A nanobody against the strand face of a bacterial archease domain

A glutamate on a β-strand, flanked by further charged residues yet close to a patch of valine, isoleucine and phenylalanine, marked the site studied here. The target was an archease domain-containing protein from Bacteria, possibly a single domain of it. All structures and binding effects came from model predictions, and experiments might tell a different story.

Target sequence: MPYSYCEHVSDIGIRAEGPDLKSAFNEGVSAMLNVMFDTSTIGEGEVREILAEAPEIETLFVEVLNEVLSIQGLDELAFKRIETFEIERTAGGFRYSGIAFGEKFDRTRHGVRTEVKGATYSGLKYNHGANGTHALECVLDV

Starting nanobody: QVQLQESGGGLVQPGGSLRLSCAASGTSSFQGFVGWYRQAPGKERELVASILSRGRKYYAESVEGRFTISRDNVKNTLYLQMNSLKPEDTAMYYCRDFELLSWGQGTQVTVSS

Predicted complex (target, then binder):
């Protein structure tokens, strides 16, 4: 056969921890943003509300990451960080509210790194360990 | 075109209080995500308080316990009650409705002895 296939691994896994769930979510969003940008080059003059719902904490994490990506693309923003306000139990699972801080995207000033196409359910984990830490993991499609 | 008009700033001694008001000229609604920013000389604007779209309130750590954001749905007016003011609260204060992407002229708050 004159052709063949080879395995190609191009994705980036992130792992984030915090002493509480809100902090773990904040660190997880920061990990994704730092894959995309040098966030030290980004100001905080623009804010956007981030809302998401999901049946489980780990799926909520993916929904939050993808909502951040969606708003960046839609509004042409570069986010520097997120502040998680609430993660509430609901009848159907959980809901998230927070505020992302950033500014209008400027490719001449912002240290662009790697495009993230989406957060995926691959490698998706949530652990609340015996030491009290909350840990979240997933794989980003780059 | 909707313009935002901030008022209620002024000179006050440390420990004092001020109440800022924000009204929109023309048609407006402060029904969604709204907030107050401030900008001190030589610094970037920072969000100090907001009302989220689900009605919950956010405060920056530096003002929590001292500032209270509220709105009056009858008057379509956004407020910031500022108590226990400190010299580091000195700044130009701006309101914002996050569906409106423009800024008003702001109202100056100066806290000095």
């Amino acid at each position: 056969m004159p052709y063949s296939y080879c395995e190609h691994v191009s994705d980036i896994g992130i792992r984030a921890e915090g002493p509480d769930l809100k902090s773990a979510f904040n660190e997880g969003v920061s990990a994704m943003l730092n894959v995309m940008f040098d966030t030290s080059t980004i100001g905080e003059g623009e804010v956007r509300e981030i809302l998401a719902e999901a049946p489980e904490i780990e799926t909520l994490f993916v929904e939050v990451l993808n909502e951040v990506l969606s708003i960046q693309g839609l509004d042409e923003l570069a986010f520097k960080r997120i502040e998680t306000f609430e993660i509430e139990r609901t009848a159907g699972g959980f809901r998230y509210s927070g505020i992302a801080f950033g500014e209008k995207f400027d490719r001449t000033r912002h240290g662009v790194r790697t495009e993230v196409k989406g957060a995926t359910y691959s490698g998706l984990k949530y652990n609340h360990g015996a030491n009290g830490t909350h840990a979240l993991e997933c794989v980003l499609d780059v | 075109q909707v313009q935002l008009q901030e008022s209620g700033g002024g000179l006050v001694q440390p420990g004092g209080s001020l109440r800022l008001s924000c009204a929109a000229s023309g048609t407006s609604s402060f029904q969604g995500f709204v907030g107050w920013y401030r900008q001190a000389p030589g610094k970037e604007r920072e969000l100090v308080a907001s009302i989220l779209s689900r009605g919950r309130k956010y405060y920056a750590e530096s003002v929590e316990g001292r500032f209270t954001i509220s709105r009056d749905n009858v008057k379509n007016t956004l407020y910031l009650q500022m108590n226990s003011l400190k010299p580091e609260d000195t700044a130009m204060y701006y309101c914002r409705d996050f569906e409106l992407l423009s800024w008003g002229q702001g109202t100056q708050v100066t806290v000095s002895s």

Residues were numbered sequentially along each chain, without an antibody numbering scheme. In the starting model that glutamate, the target's Glu49, was hydrogen bonded to the binder's Ser53. The target's Val47, Phe85, Ile99 and Phe101 formed the nonpolar patch, covered by side chains from the binder's three CDR loops and framework. Around it, binder Arg54, Arg56 and Arg96 paired with target glutamates. Each round altered the best design so far, called the baseline, and every substitution refers to the binder.

The first round tested L52K in CDR2, and predicted affinity was far lower. Leu52 had rested against the target's Glu49, Phe85 and Ile99, whereas the lysine variant could not be placed with confidence. A charged amine was probably a poor match for the two nonpolar neighbours, even with a glutamate nearby.

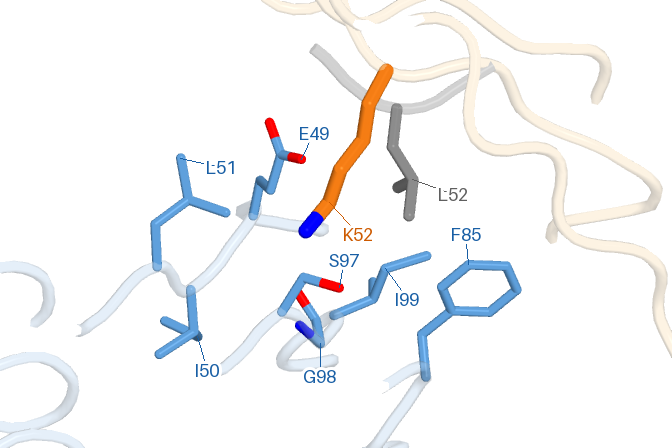
L52K laid onto the earlier design's pose near target Glu49, Phe85 and Ile99, with the old side chain gray, the new one orange and target residues blue. Throughout, dashed lines are the polar contacts of just the one model drawn; a bond that most other predictions lack is treated as absent in the text.

S50H, also in CDR2, scored below the baseline. Ser50 had only grazed the target's Ile99, and the histidine variant yielded no reliable binding geometry. The space beside Ile99 may have been too cramped or too nonpolar for an imidazole ring.

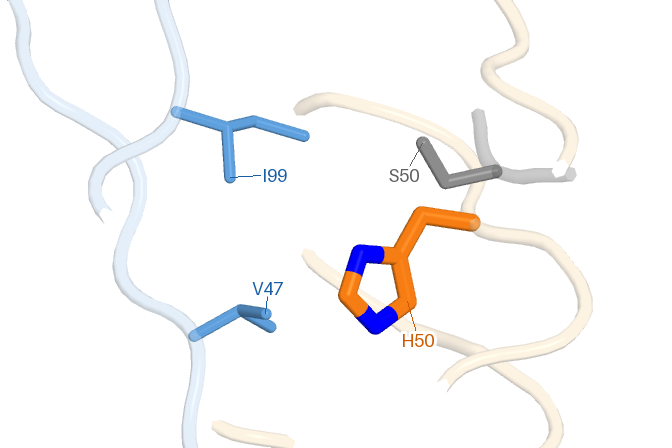
S50H beside target Val47 and Ile99.

With S53K, the nanobody was predicted to bind far worse. Ser53 had held the target's Glu49 by hydrogen bonding through both backbone and side chain. Lysine might seem a natural partner for glutamate, but no dependable pose emerged, suggesting that a long, flexible cation was a poor replacement for a short, well-placed hydroxyl.

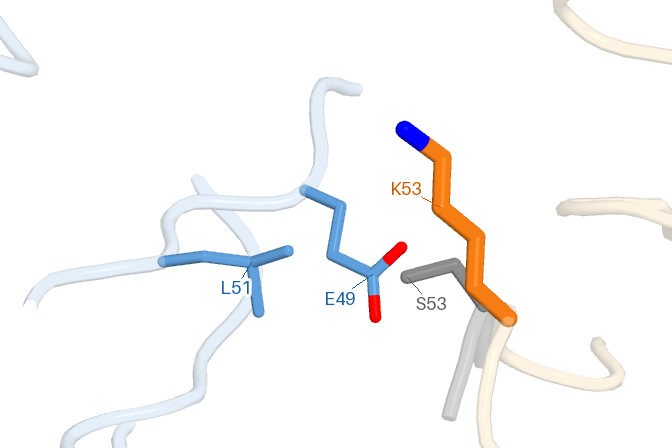
S53K with target Glu49 and Leu51.

Round 4 combined F33Y, L52R, R56N and F98M, and the result was expected to be a much weaker binder. Phe33 in CDR1 had covered the target's Val47, Arg48, Glu49 and Ile99, and Phe98 in CDR3 had leaned on Val47. Arg56 had lain against target Phe85 while forming salt bridges to Glu86 and Glu88. The variant's position was uncertain and no single substitution could be blamed, although arginine at 52 resembled the earlier lysine.

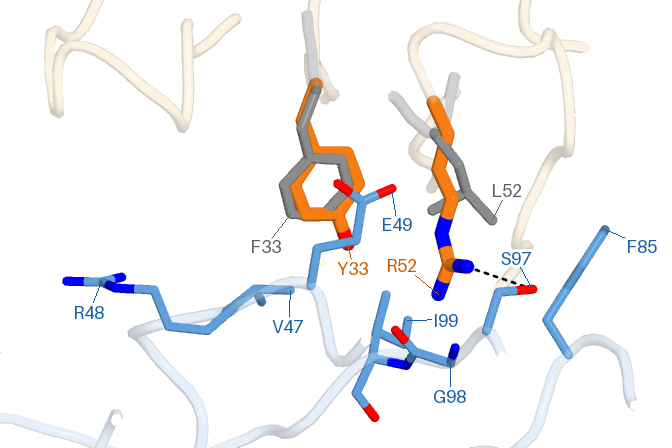
L52R and F33Y among target Val47, Arg48, Glu49, Phe85 and Ile99.

L52Y scored far below the baseline. Leucine's packing against the target's Phe85 and Ile99 gave way to an unresolved arrangement. Since tyrosine is uncharged, charge could not be the whole difficulty at this position, and the ring's bulk or its hydroxyl probably mattered.

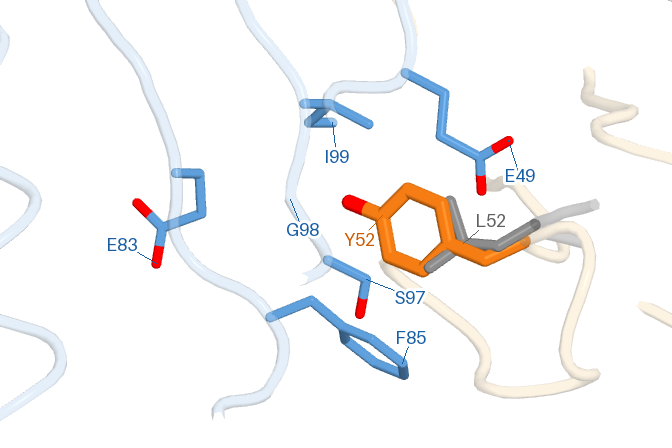
L52Y near target Glu49, Phe85 and Ile99.

L101F in CDR3 left predicted affinity essentially unchanged. Neither leucine nor phenylalanine touched the target consistently, so the larger hydrophobic surface apparently had little to work on. The starting design remained the baseline.

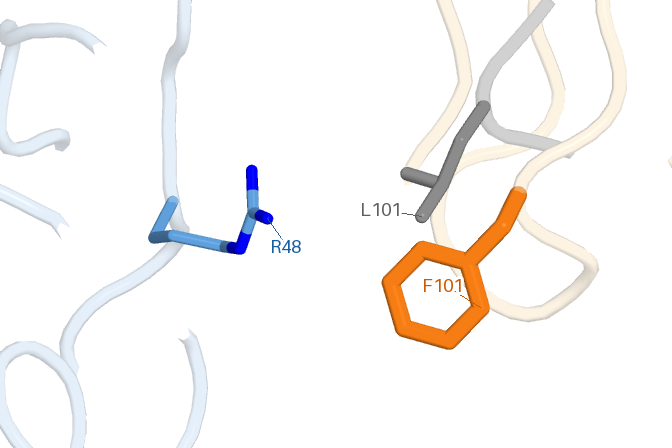
L101F and target Arg48.

The S53Y variant was expected to be a far weaker binder. Where serine had hydrogen bonded to the target's Glu49, tyrosine gave no trustworthy model of the complex. Both carry a hydroxyl, but tyrosine holds it much farther from the backbone, probably too far to serve the same purpose.

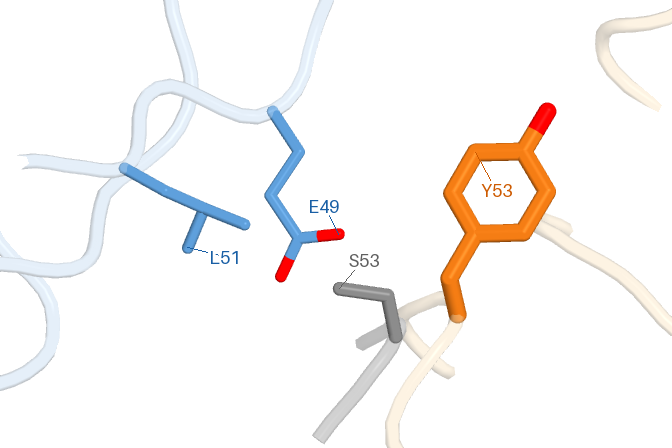
S53Y next to target Glu49 and Leu51.

Predicted affinity was also much lower with S53D, and the pose was again uncertain. Aspartate is short, but its carboxylate cannot normally donate serine's hydrogen bond and would be expected to repel the target's Glu49. Small size alone thus seemed insufficient.

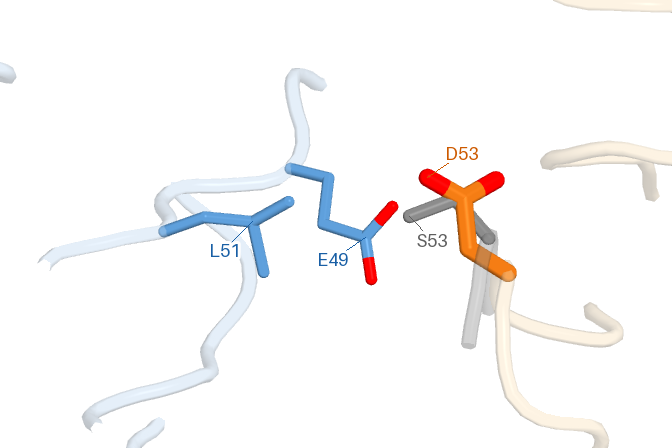
S53D alongside target Glu49 and Leu51.

Round 9 introduced L52N, which was predicted to bind far worse and had no well-defined placement. Asparagine is close to leucine in size, so polarity was the likelier cause. An amide set against the target's Phe85 and Ile99 would give up contact with water and find few replacement hydrogen bonds.

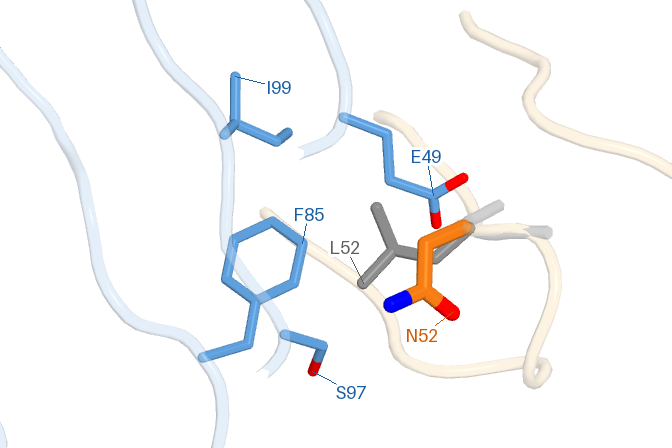
L52N facing target Glu49, Phe85, Ser97 and Ile99.

S50E scored far below the baseline. Serine's light touch on the target's Ile99 was exchanged for a complex that could not be modelled convincingly. Like histidine, glutamate added bulk beside a nonpolar surface, and its negative charge may explain the larger penalty.

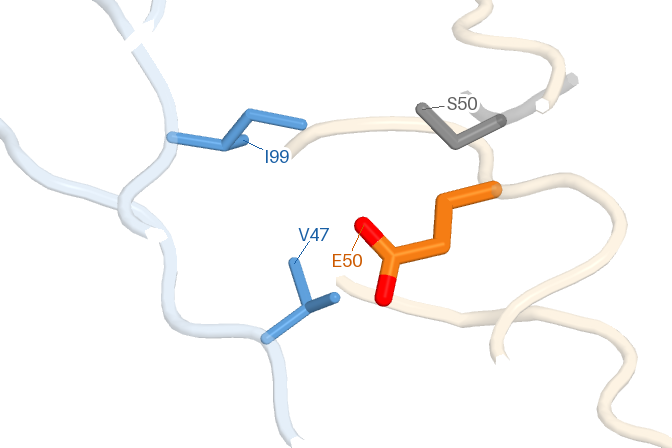
S50E close to target Val47 and Ile99.

F98L in CDR3 was predicted to bind better and became the new baseline. Leucine packed against the target's Val47, just as phenylalanine had. Elsewhere, binder Arg54 came to lie against target Arg95, and binder Glu99 approached the similarly charged target Glu49. These contacts did not clearly explain the gain, though the smaller side chain may have let the nanobody settle differently.

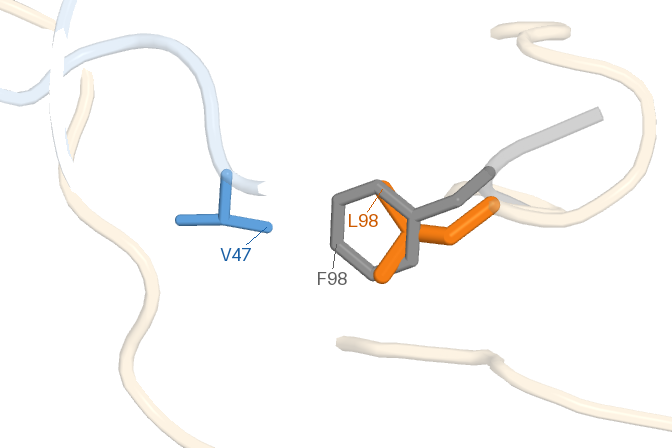
F98L against target Val47.

R56Y, made on that design, scored above it and was carried forward with Leu98. In the baseline, Arg56 had packed on the target's Phe85 and formed a salt bridge with Glu86. Tyrosine spread across Phe85, Glu86 and Ser97 and hydrogen bonded to Glu88. Binder Arg54 also gained a hydrogen bond to target Ser97, and binder Tyr58 reached Phe85. A flat ring with a polar tip seemed to suit this boundary between nonpolar and acidic surfaces, outweighing the lost ion pair.

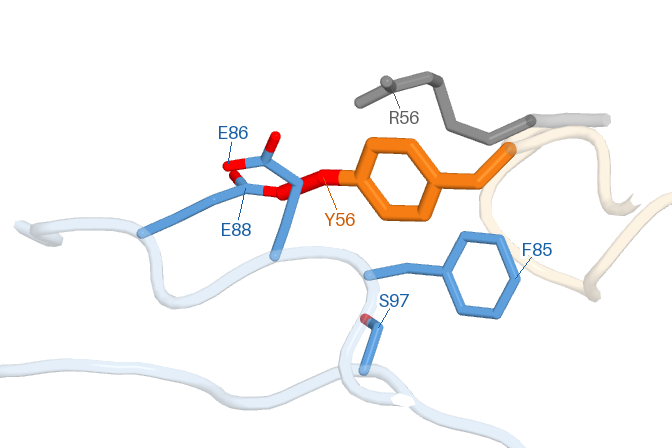
R56Y with target Phe85, Glu86, Glu88 and Ser97.

Round 13 brought together F33W, L52S, R96G and L98T, and predicted affinity was far lower. No credible pose remained. The set enlarged the ring facing the target's Val47 to Glu49 stretch, put polar groups where leucines had met Phe85, Ile99 and Val47, and removed the arginine paired with target Glu46. Any of these could have contributed.

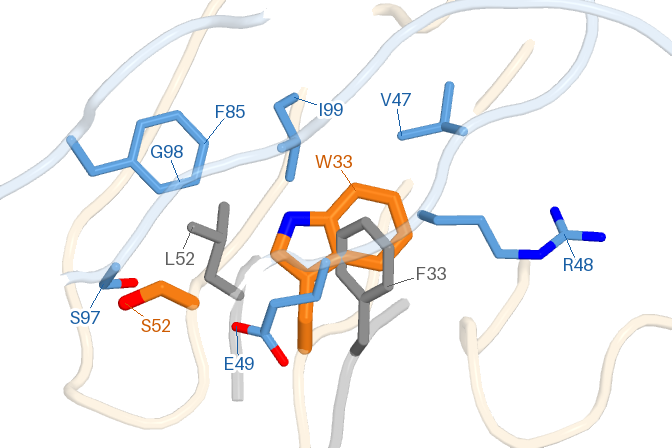
F33W and L52S near target Val47, Arg48, Glu49, Phe85 and Ile99.

The combination of S53K, R54N, K57I and L101Y was predicted to bind far worse, although its contacts could be read. Lys53 kept the backbone hydrogen bond to the target's Glu49, packed against it and formed a salt bridge, so lysine could fit here. Arg54 had packed on target Leu51 and Arg95 and hydrogen bonded to Ser97 and the backbone of Tyr96; asparagine retained only the bond to Ser97. Ile57 lost lysine's faint contact with target Phe85. Tyr101 merely brushed target Arg48 and Asp75, whereas Leu101 in this baseline had packed on Arg48. The causes could not be separated, but the new salt bridge was evidently no guarantee of a gain.

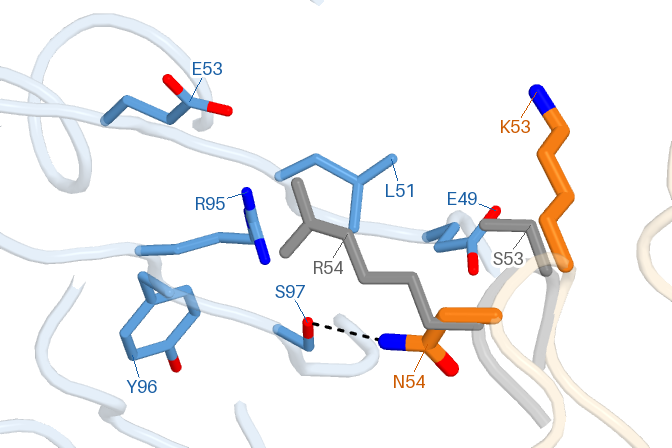
R54N and S53K among target Glu49, Leu51, Glu53, Arg95, Tyr96 and Ser97.

F33L on its own scored below the baseline. Leucine still met the target's Arg48 and Glu49 but no longer reached Val47 or Ile99, the nonpolar residues that the ring had covered. Binder Leu52 picked up a contact with target Gly98, which apparently did not compensate. Phe33 was retained.

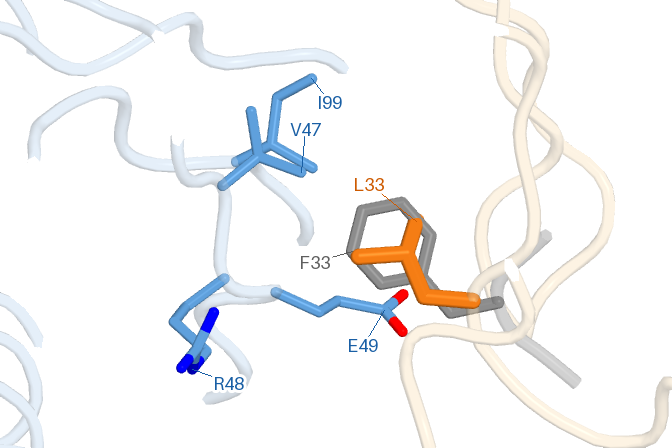
F33L over target Val47, Arg48, Glu49 and Ile99.

With F33R, L52P, Y56S and Y58N together, the design was expected to be a much weaker binder, and its orientation was left in doubt. The original side chains had covered much of the nonpolar patch, with Tyr58 lying across the target's Phe85, Ile99 and Phe101. Replacing three aromatic rings with polar groups probably stripped away much of that packing, and proline may have distorted CDR2, though the individual effects were unknown.

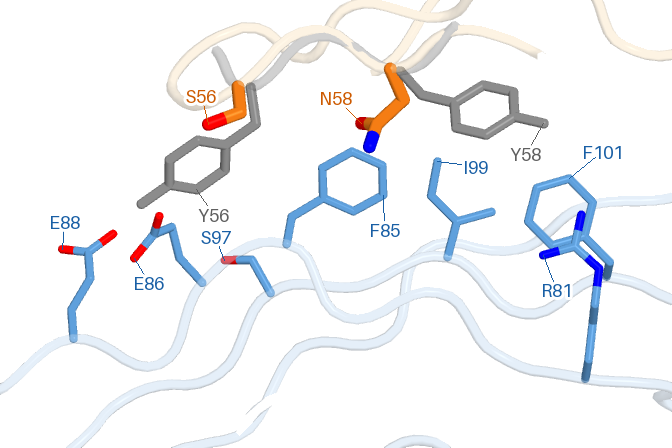
Y58N and Y56S laid onto the earlier design's pose near target Phe85, Glu86, Glu88, Ile99 and Phe101.

Round 17 combined Q31D, F33L, L52G and L100T, which was predicted to bind better and became the baseline. Positions 31 and 100 had no persistent target contact before or after. Gly52 gave up leucine's packing on the target's Phe85 and Ile99 and only skimmed Glu49. Yet Leu33 now reached target Val47 and Ile99 as well as Arg48 and Glu49, which it had not managed alone. Framework Tyr37 gained a hydrogen bond to the backbone of target Gly45, binder Glu44 moved away from the similarly charged target Glu103, and binder Leu101 lost its packing on Arg48.

One plausible reading was that removing the side chain at 52 let the surfaces close around the smaller Leu33. No variant isolated that effect, so the credit belonged to the set. The result did show that Leu52 was dispensable in this setting, which suggested that the earlier replacements had suffered at least partly from the polarity or bulk they introduced.

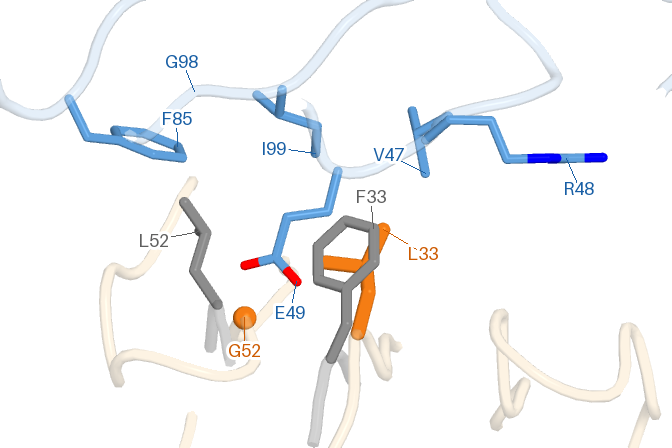
F33L and L52G with target Val47, Arg48, Glu49, Phe85 and Ile99.

This design, carrying Q31D, F33L, L52G, R56Y, F98L and L100T, was the best overall. Its predicted affinity was far higher than that of the start, and its interface was modelled with confidence.

Final nanobody: QVQLQESGGGLVQPGGSLRLSCAASGTSSFDGLVGWYRQAPGKERELVASIGSRGYKYYAESVEGRFTISRDNVKNTLYLQMNSLKPEDTAMYYCRDLETLSWGQGTQVTVSS

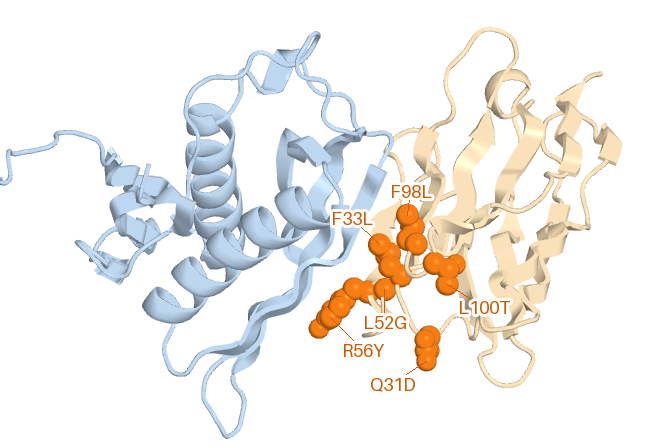
The final complex, with the target pale blue, the binder pale orange and side chains that differ from the start as orange spheres.

Taken together, the predictions favored nonpolar cover for the target's Val47 and Ile99. Binder Leu33, Leu47 and Leu98 supplied it at Val47, with Leu33 also reaching Ile99, while Tyr56 and Tyr58 covered Phe85 and Tyr58 extended to Phe101. Leucine outperformed phenylalanine at 98, and tyrosine outperformed arginine at 56, although its hydrogen bond to target Glu88 did not persist in the final model. Positions 33 and 52 were best considered together: phenylalanine with leucine, or leucine with glycine as part of the round 17 set.

Among polar contacts, the predictions favored the small hydrogen bond donor Ser53 against the target's Glu49. The final model also kept Arg54, paired with target Glu53 and hydrogen bonded to Tyr96 and Ser97, Arg96, paired with target Glu46, and Tyr37 at target Gly45, though none of these was tested alone. The substitutions to avoid were larger polar residues at 50, polar, charged or bulky ones at 52, and long, aromatic or acidic ones at 53. On this glutamate-rich face, the predictions favored close packing and well-placed hydrogen bonds over added positive charge.